A lone histidine sits among the leucines and valines of the site on this target, a putative metal-binding protein from Halobacteria. Its ring can both stack against a side chain and share a hydrogen bond. Around it lies a largely helical, nonpolar surface edged with charges. The binder is a 94-residue minibinder.

Target sequence: MKKNELLHVHSLLLALARRFTERGVVPDEALDSYRETGVTPMSLRAPRDDHADAVLELARALGAHVESADPEELLGEELRPVAAESE

Starting binder: DDDDDEEKLEFVILIRGIIGHLRLLWKMLEKRDDKVDEELREEYREIMSEGYNILESAGDIDVPEIAKAIKRFIVKFLKFVERIVRKFDDDDDD

Backbone model:
Amino acid sequence: MKKNELLHVHSLLLALARRFTERGVVPDEALDSYRETGVTPMSLRAPRDDHADAVLELARALGAHVESADPEELLGEELRPVAAESE
Amino acid sequence: DDDDDEEKLEFVILIRGIIGHLRLLWKMLEKRDDKVDEELREEYREIMSEGYNILESAGDIDVPEIAKAIKRFIVKFLKFVERIVRKFDDDDDD
Repeated sequence: MKKNELLHVHSLLLALARRFTERGVVPDEALDSYRETGVTPMSLRAPRDDHADAVLELARALGAHVESADPEELLGEELRPVAAESE
Repeated sequence: DDDDDEEKLEFVILIRGIIGHLRLLWKMLEKRDDKVDEELREEYREIMSEGYNILESAGDIDVPEIAKAIKRFIVKFLKFVERIVRKFDDDDDD
């Protein structure tokens, strides 16, 4: 993929990650591997391959937690019919 | 309904954003025809169809149903992103 394509995807996935960590669907520590890449969508001078690695880290972390989450938890507290009481 | 408008708007914006970015990305990738096979093209069509179906149904679907559809769509989208990054970055055998 070209760098501008990866930057587009990187921005989209980070926005999604921020939404899901804010809602508690994805724990903040799940993004530690992503943060260790040292790149963000604003790292315009970073190599293309670093952005590819960052995108893969984000996609993996988000995918694992979103896939295991209850669908209603994905949408946040306002959209759940009942408060979460189970483990 | 009246009480759900802000919540549905947020999801509409999210789903439309994903669809829009994925469509733009796909337009760039399909110009490199040597790496786009029918299996990848079918996966793209399925994801886009699911996204559009959510948008068309948002006003009529109860929250538990739309949440399930959104979860399935997000998971497929994330897996598709992984697949295209690997496929267009490396020429690894699959």

All structures and effects described here are computed, and none has been confirmed by experiment.

The binder's first helix runs past that histidine, target H8, and target L12 and L16. Its third helix crosses target L56, A59, V66 and P71. Each step alters the template, meaning the best design so far, and is judged against it.

In silico, E7->D + L14->Y + K71->D + E82->D should lower affinity sharply. In the third helix, binder K71 lies along target V66 and E67 and hydrogen bonds to the backbone of target E67 and A69. Aspartate loses all of this, being short and unable to donate to a carbonyl. Binder Y14 also gives up target L16, and binder D82 loses target A59. The losses probably outweigh a new salt bridge from binder D7 to target R23, and the template stands.

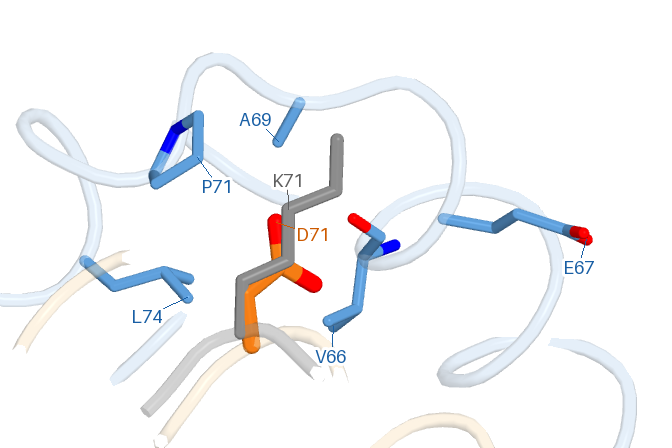
K71->D near target V66, E67, A69, P71 and L74, with the old side chain gray, the new one orange and target residues blue. The close-ups each come from a single predicted structure, whose polar contacts are dashed; the description keeps to bonds found in a majority of the models.

The predicted effect of G17->Q + K68->R on binding is neutral. Binder position 17 finds no lasting partner with either residue, and arginine at 68 rests on target P71 as lysine does. One long, positive side chain appears to serve as well as another, and neither change is kept.

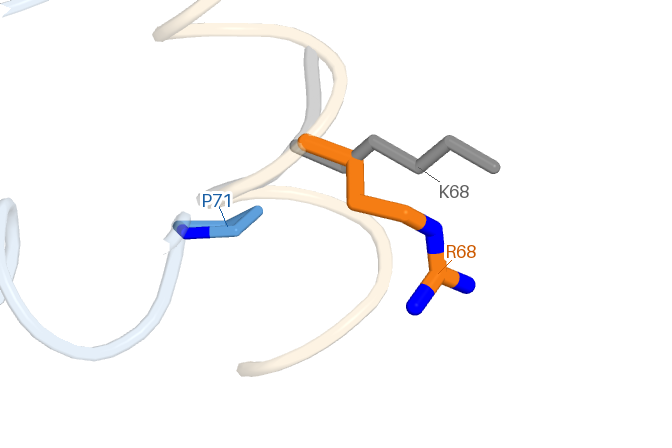
K68->R beside target P71.

The E7->W + I84->V variant is thought to leave the binder about as able to bind. Early in the first helix, tryptophan trades a glancing contact with target E78 for packing against target L79 and P81. Binder V84 settles on target M1, while binder L24 slips off target H8. The added surface brings no net benefit, so the template is unchanged.

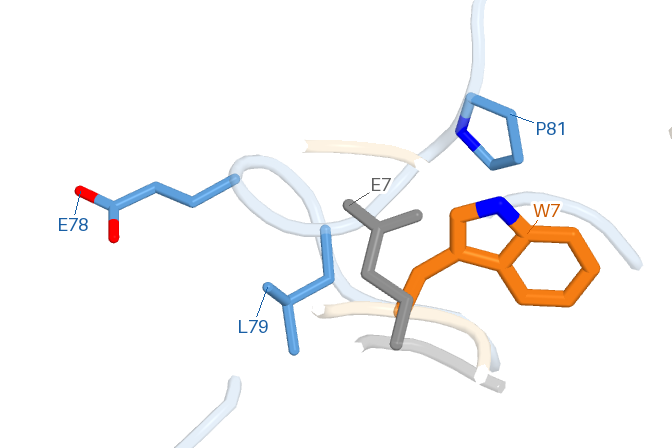
E7->W with target E78, L79 and P81.

Swapping in H21->T + L24->M + M28->S + E82->Q is predicted to make a stronger binder. Along the first helix, T21 keeps target L12 but gives up the old histidine's contacts with target H8, against which binder M24 still lies. Binder S28 replaces packing on target E5 with a hydrogen bond. In the third helix, Q82 retains target L56 and A59 and bonds to the latter's backbone, since an amide can donate where a carboxylate cannot. These polar matches may explain the gain, though none is tested alone. All four changes enter the template.

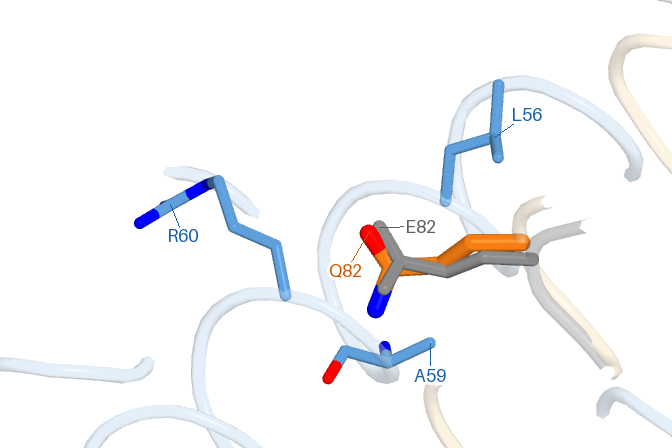
E82->Q near target L56, A59 and R60.

In silico, F11->L + L29->M + I61->Y + D62->L should not appreciably alter affinity. In the first helix, F11 presses against target R19, L74 and L75, whereas the smaller leucine only grazes this region. Binder positions 29 and 61 remain out of contact, and loop position 62 scarcely reaches the target. The ring seems dispensable in this combination, but the template stays.

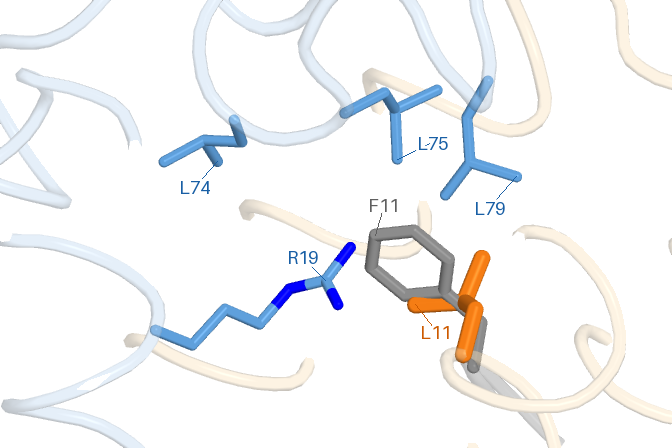
F11->L among target R19, L74, L75 and L79.

The computed effect of I18->K + I84->V on binding is detrimental. Lysine at 18 keeps target L12 and reaches target L16, but binder L14 loses that same leucine. Binder V84 still meets target M1, and this change appeared in an earlier neutral step. Suspicion therefore falls on the lysine, which may crowd its neighbor and brings a charge to a nonpolar patch. Both changes are dropped.

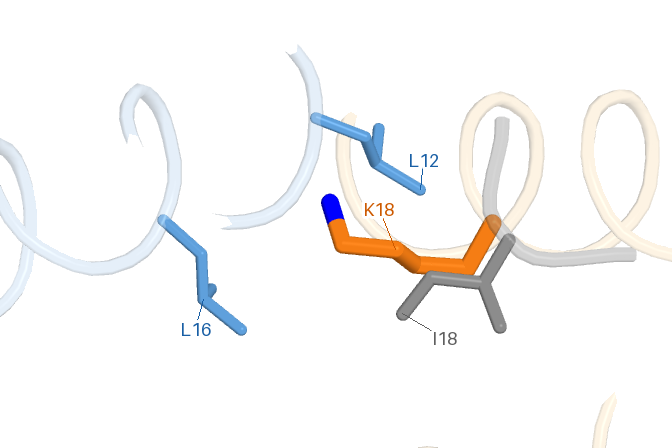
I18->K against target L12 and L16.

The P64->A + R86->Y variant is expected to bind about as well as the template. At the start of the third helix, alanine loses proline's faint contact with target E72. At the far end, tyrosine fails to take over arginine's place on target L56. Neither contact seems essential, and neither change is adopted.

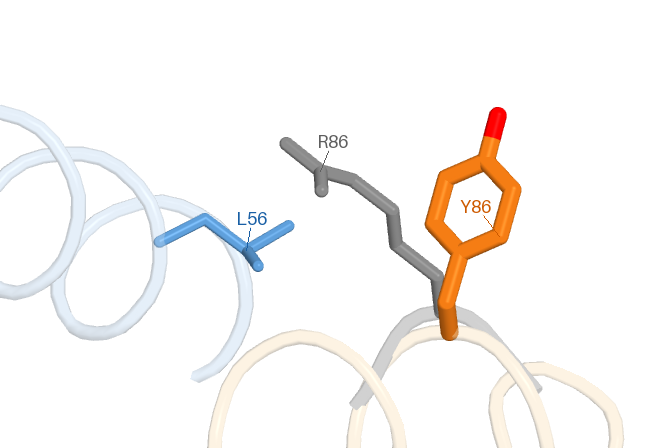
R86->Y near target L56.

Swapping in L14->D + F77->Y + V85->S + D94->E is predicted to make a weaker binder. Aspartate at 14 abandons target L16, and tyrosine at 77 only brushes target L12 and L13, where phenylalanine sits firmly. Of valine's partners, target M1, A52 and L56, serine at 85 keeps only L56. Binder position 94 stays clear of the target. Polar groups facing nonpolar surface are the likely cost, and the template is retained.

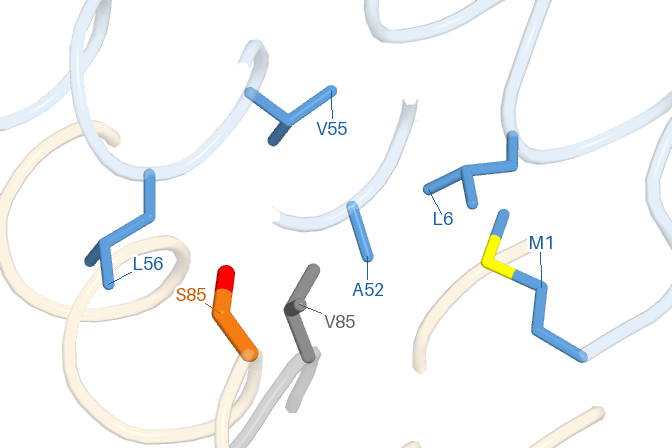
V85->S among target M1, L6, A52, V55 and L56.

In silico, L78->W + V85->T should lower affinity greatly. Midway along the third helix, L78 fits against target A59, L62 and G63. Tryptophan loses target L62, and binder K71 and V75 both come away from target V66, as though the large ring props the helices apart. Threonine at 85 loses target M1 and adds a hydroxyl to a nonpolar contact. Either change could be costly, and both are discarded.

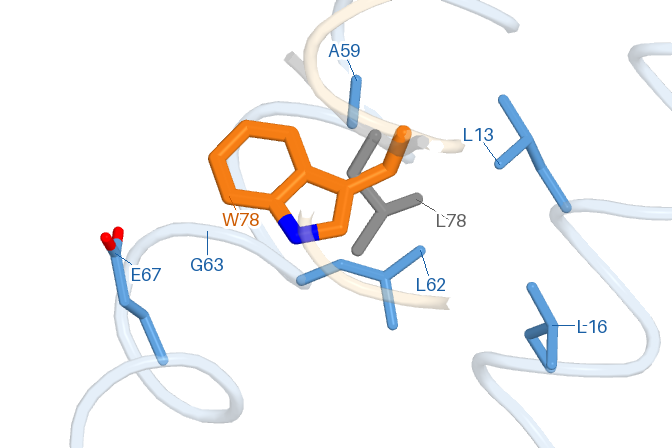
L78->W with target L13, L16, A59, L62, G63 and E67.

The modelled effect of D1->S + P64->K on binding is favorable. Binder position 1 makes no stable contact before or after. Where proline hardly reaches target E72, the long lysine at 64 lies against both it and target P81, and binder I74 regains target V66. The extra reach is a plausible cause, although removing a negative charge at the terminus may also help against this acidic target. Both changes join the template.

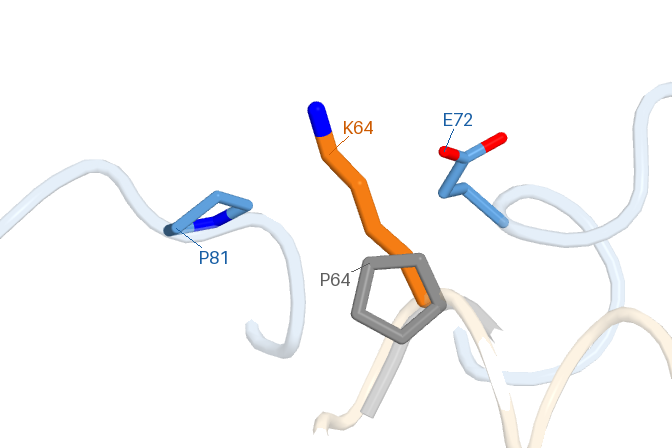
P64->K beside target E72 and P81.

The E7->L + L25->H + R32->S + L78->F variant is thought to leave the binder less able to bind. Binder L7 and S32 forfeit salt bridges to target R23 and E5, respectively. Binder H25 bonds to target H8 but leaves target V9. Phenylalanine at 78 reaches target L13, L16 and F20, yet loses target A59, while binder I74 parts from target V66. Lost charge pairs and crowding may both contribute, and the template stands.

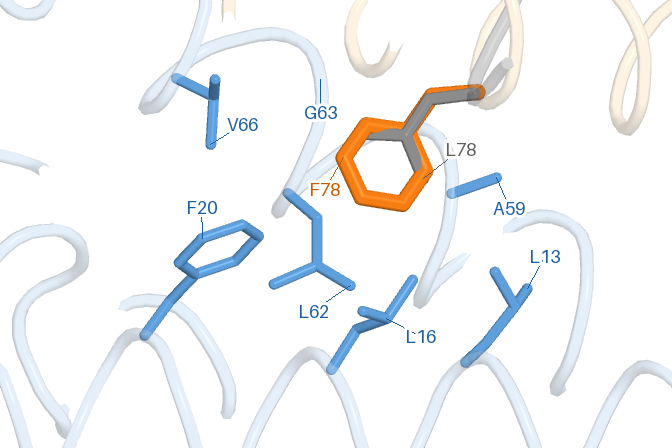
L78->F among target L13, L16, F20, A59, L62, G63 and V66.

Swapping in D4->S + F11->M is predicted to give an equally good binder. Serine at 4 lets go of target L79, while flexible methionine at 11 keeps target L75 and adds target F20. As with leucine earlier, another nonpolar residue seems able to replace the ring. Nothing is carried forward.

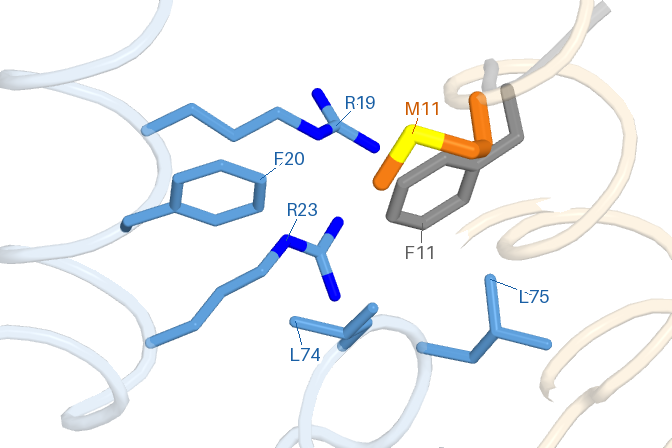
F11->M near target R19, F20, R23, L74 and L75.

In silico, K71->F + F77->I should leave affinity about the same. Phenylalanine at 71 sacrifices lysine's backbone hydrogen bonds but spreads over target V25, V66, A69, D70, P71 and L74. Isoleucine at 77 withdraws from target L12 and L13. A gain may be masking a loss, or both changes may be harmless. Either way, broad packing appears able to replace the lysine's bonds, which aspartate could not offer. The template stays.

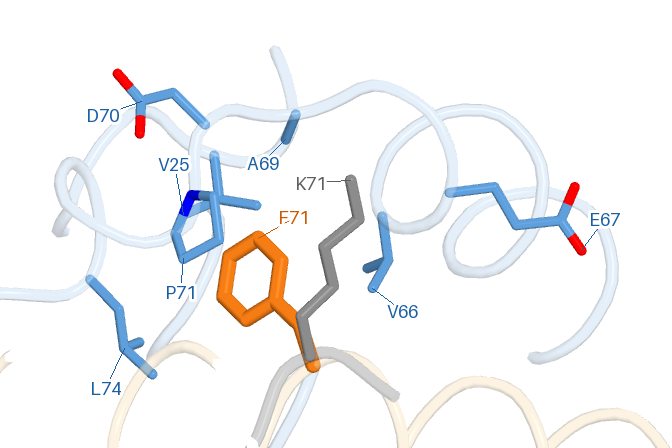
K71->F with target V25, V66, E67, A69, D70, P71 and L74.

The predicted effect of E7->I + V63->I + K64->L + F88->H on binding is neutral. Binder I7 keeps target L79 but sheds both the salt bridge to target R23 and an unfavorable approach to target E78. Binder I63 shifts from target L79 to L75, and binder L64 holds target E72 without P81. In the tail, H88 loses a backbone hydrogen bond to target M1. Any gains and losses apparently balance, and the set is not kept.

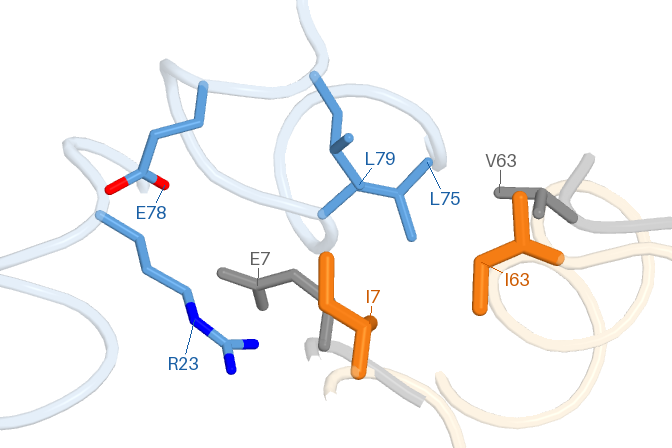
E7->I + V63->I near target R23, L75, E78 and L79.

The I18->W + S28->V + K68->V + F88->L variant is expected to bind less well. Like lysine before it, tryptophan at 18 extends to target L16 while binder L14 loses it, again suggesting crowding. Valine at 28 touches target E5 but has no hydroxyl to bond with it. Binder V68 keeps target P71, and binder L88 stays on target M1 without the backbone bond. The cause cannot be narrowed to one change, and the template is retained.

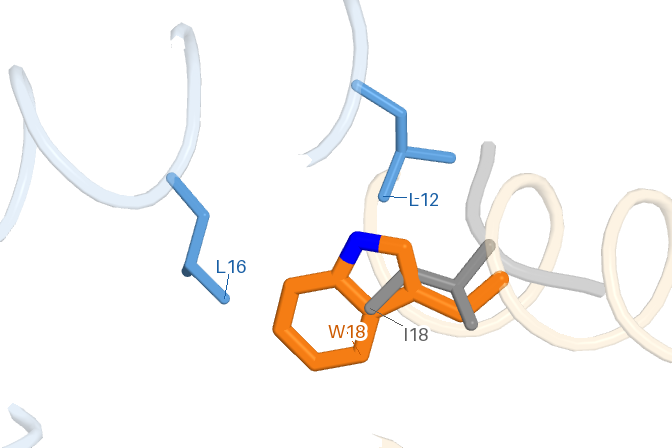
I18->W against target L12 and L16.

Swapping in G59->N + V63->I + K64->L + I70->V is predicted to make a stronger binder. Binder I63 again moves onto target L75, and binder L64 rests on target E72. Binder N59, in the second helix, has no lasting target contact, and V70 only skims target L74. The changes at 63 and 64 recur from a neutral step, now with binder E7 and F88 intact and two different companions. The contacts do not settle which difference matters. All four changes are kept.

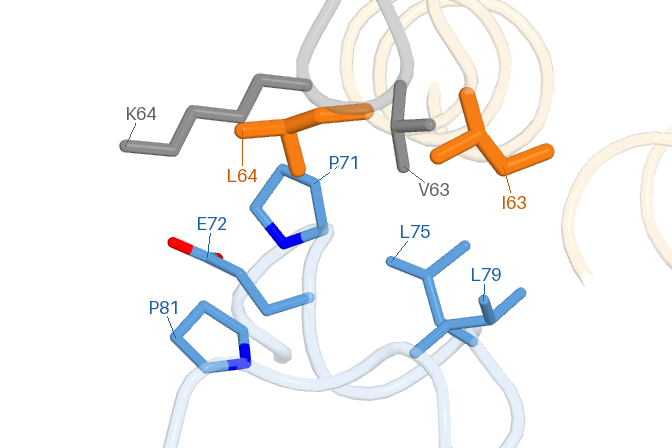
K64->L + V63->I near target P71, E72, L75, L79 and P81.

This template is the best design overall, with a confidently modelled interface and predicted binding far better than at the start. It carries D1->S + H21->T + L24->M + M28->S + G59->N + V63->I + P64->L + I70->V + E82->Q.

Final binder: SDDDDEEKLEFVILIRGIIGTLRMLWKSLEKRDDKVDEELREEYREIMSEGYNILESANDIDILEIAKAVKRFIVKFLKFVQRIVRKFDDDDDD

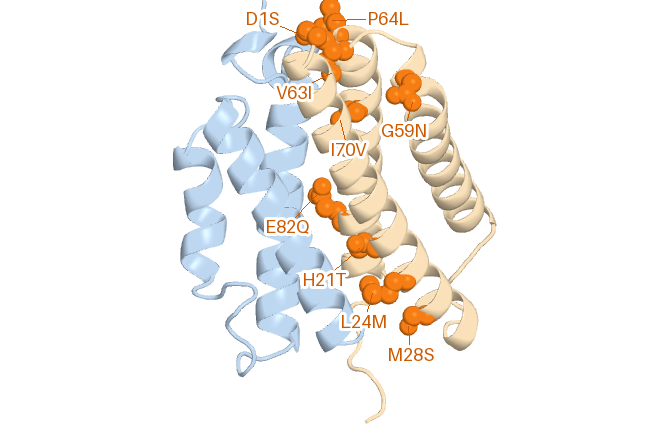
The final complex, with the target pale blue, the binder pale orange and side chains that differ from the start as orange spheres.

For this target, the predictions favor a nonpolar core of moderately sized side chains, although most evidence comes from grouped changes. Binder L14 and I18 cover target L16 and L12, binder L78 fits target A59, L62 and G63, and binder V85 meets target M1, A52 and L56. Binder position 71 suits a lysine that bonds to the target backbone, or perhaps a broad aromatic ring. Position 11 accepts several nonpolar residues, and the best design uses I63 and L64 to reach target L75 and E72.

Around that core, the predictions favor well-placed polar partners: binder S28 and R32 for target E5, binder E7 and E10 for target R19 and R23, and glutamine at 82 beside target A59. In the final model, binder T21 hydrogen bonds to target H8 while binder M24 lies against it. The changes to avoid are aromatic rings at binder position 78, bulk or charge at 18, hydroxyls at 85, tyrosine or aspartate at 14, and aspartate at 71.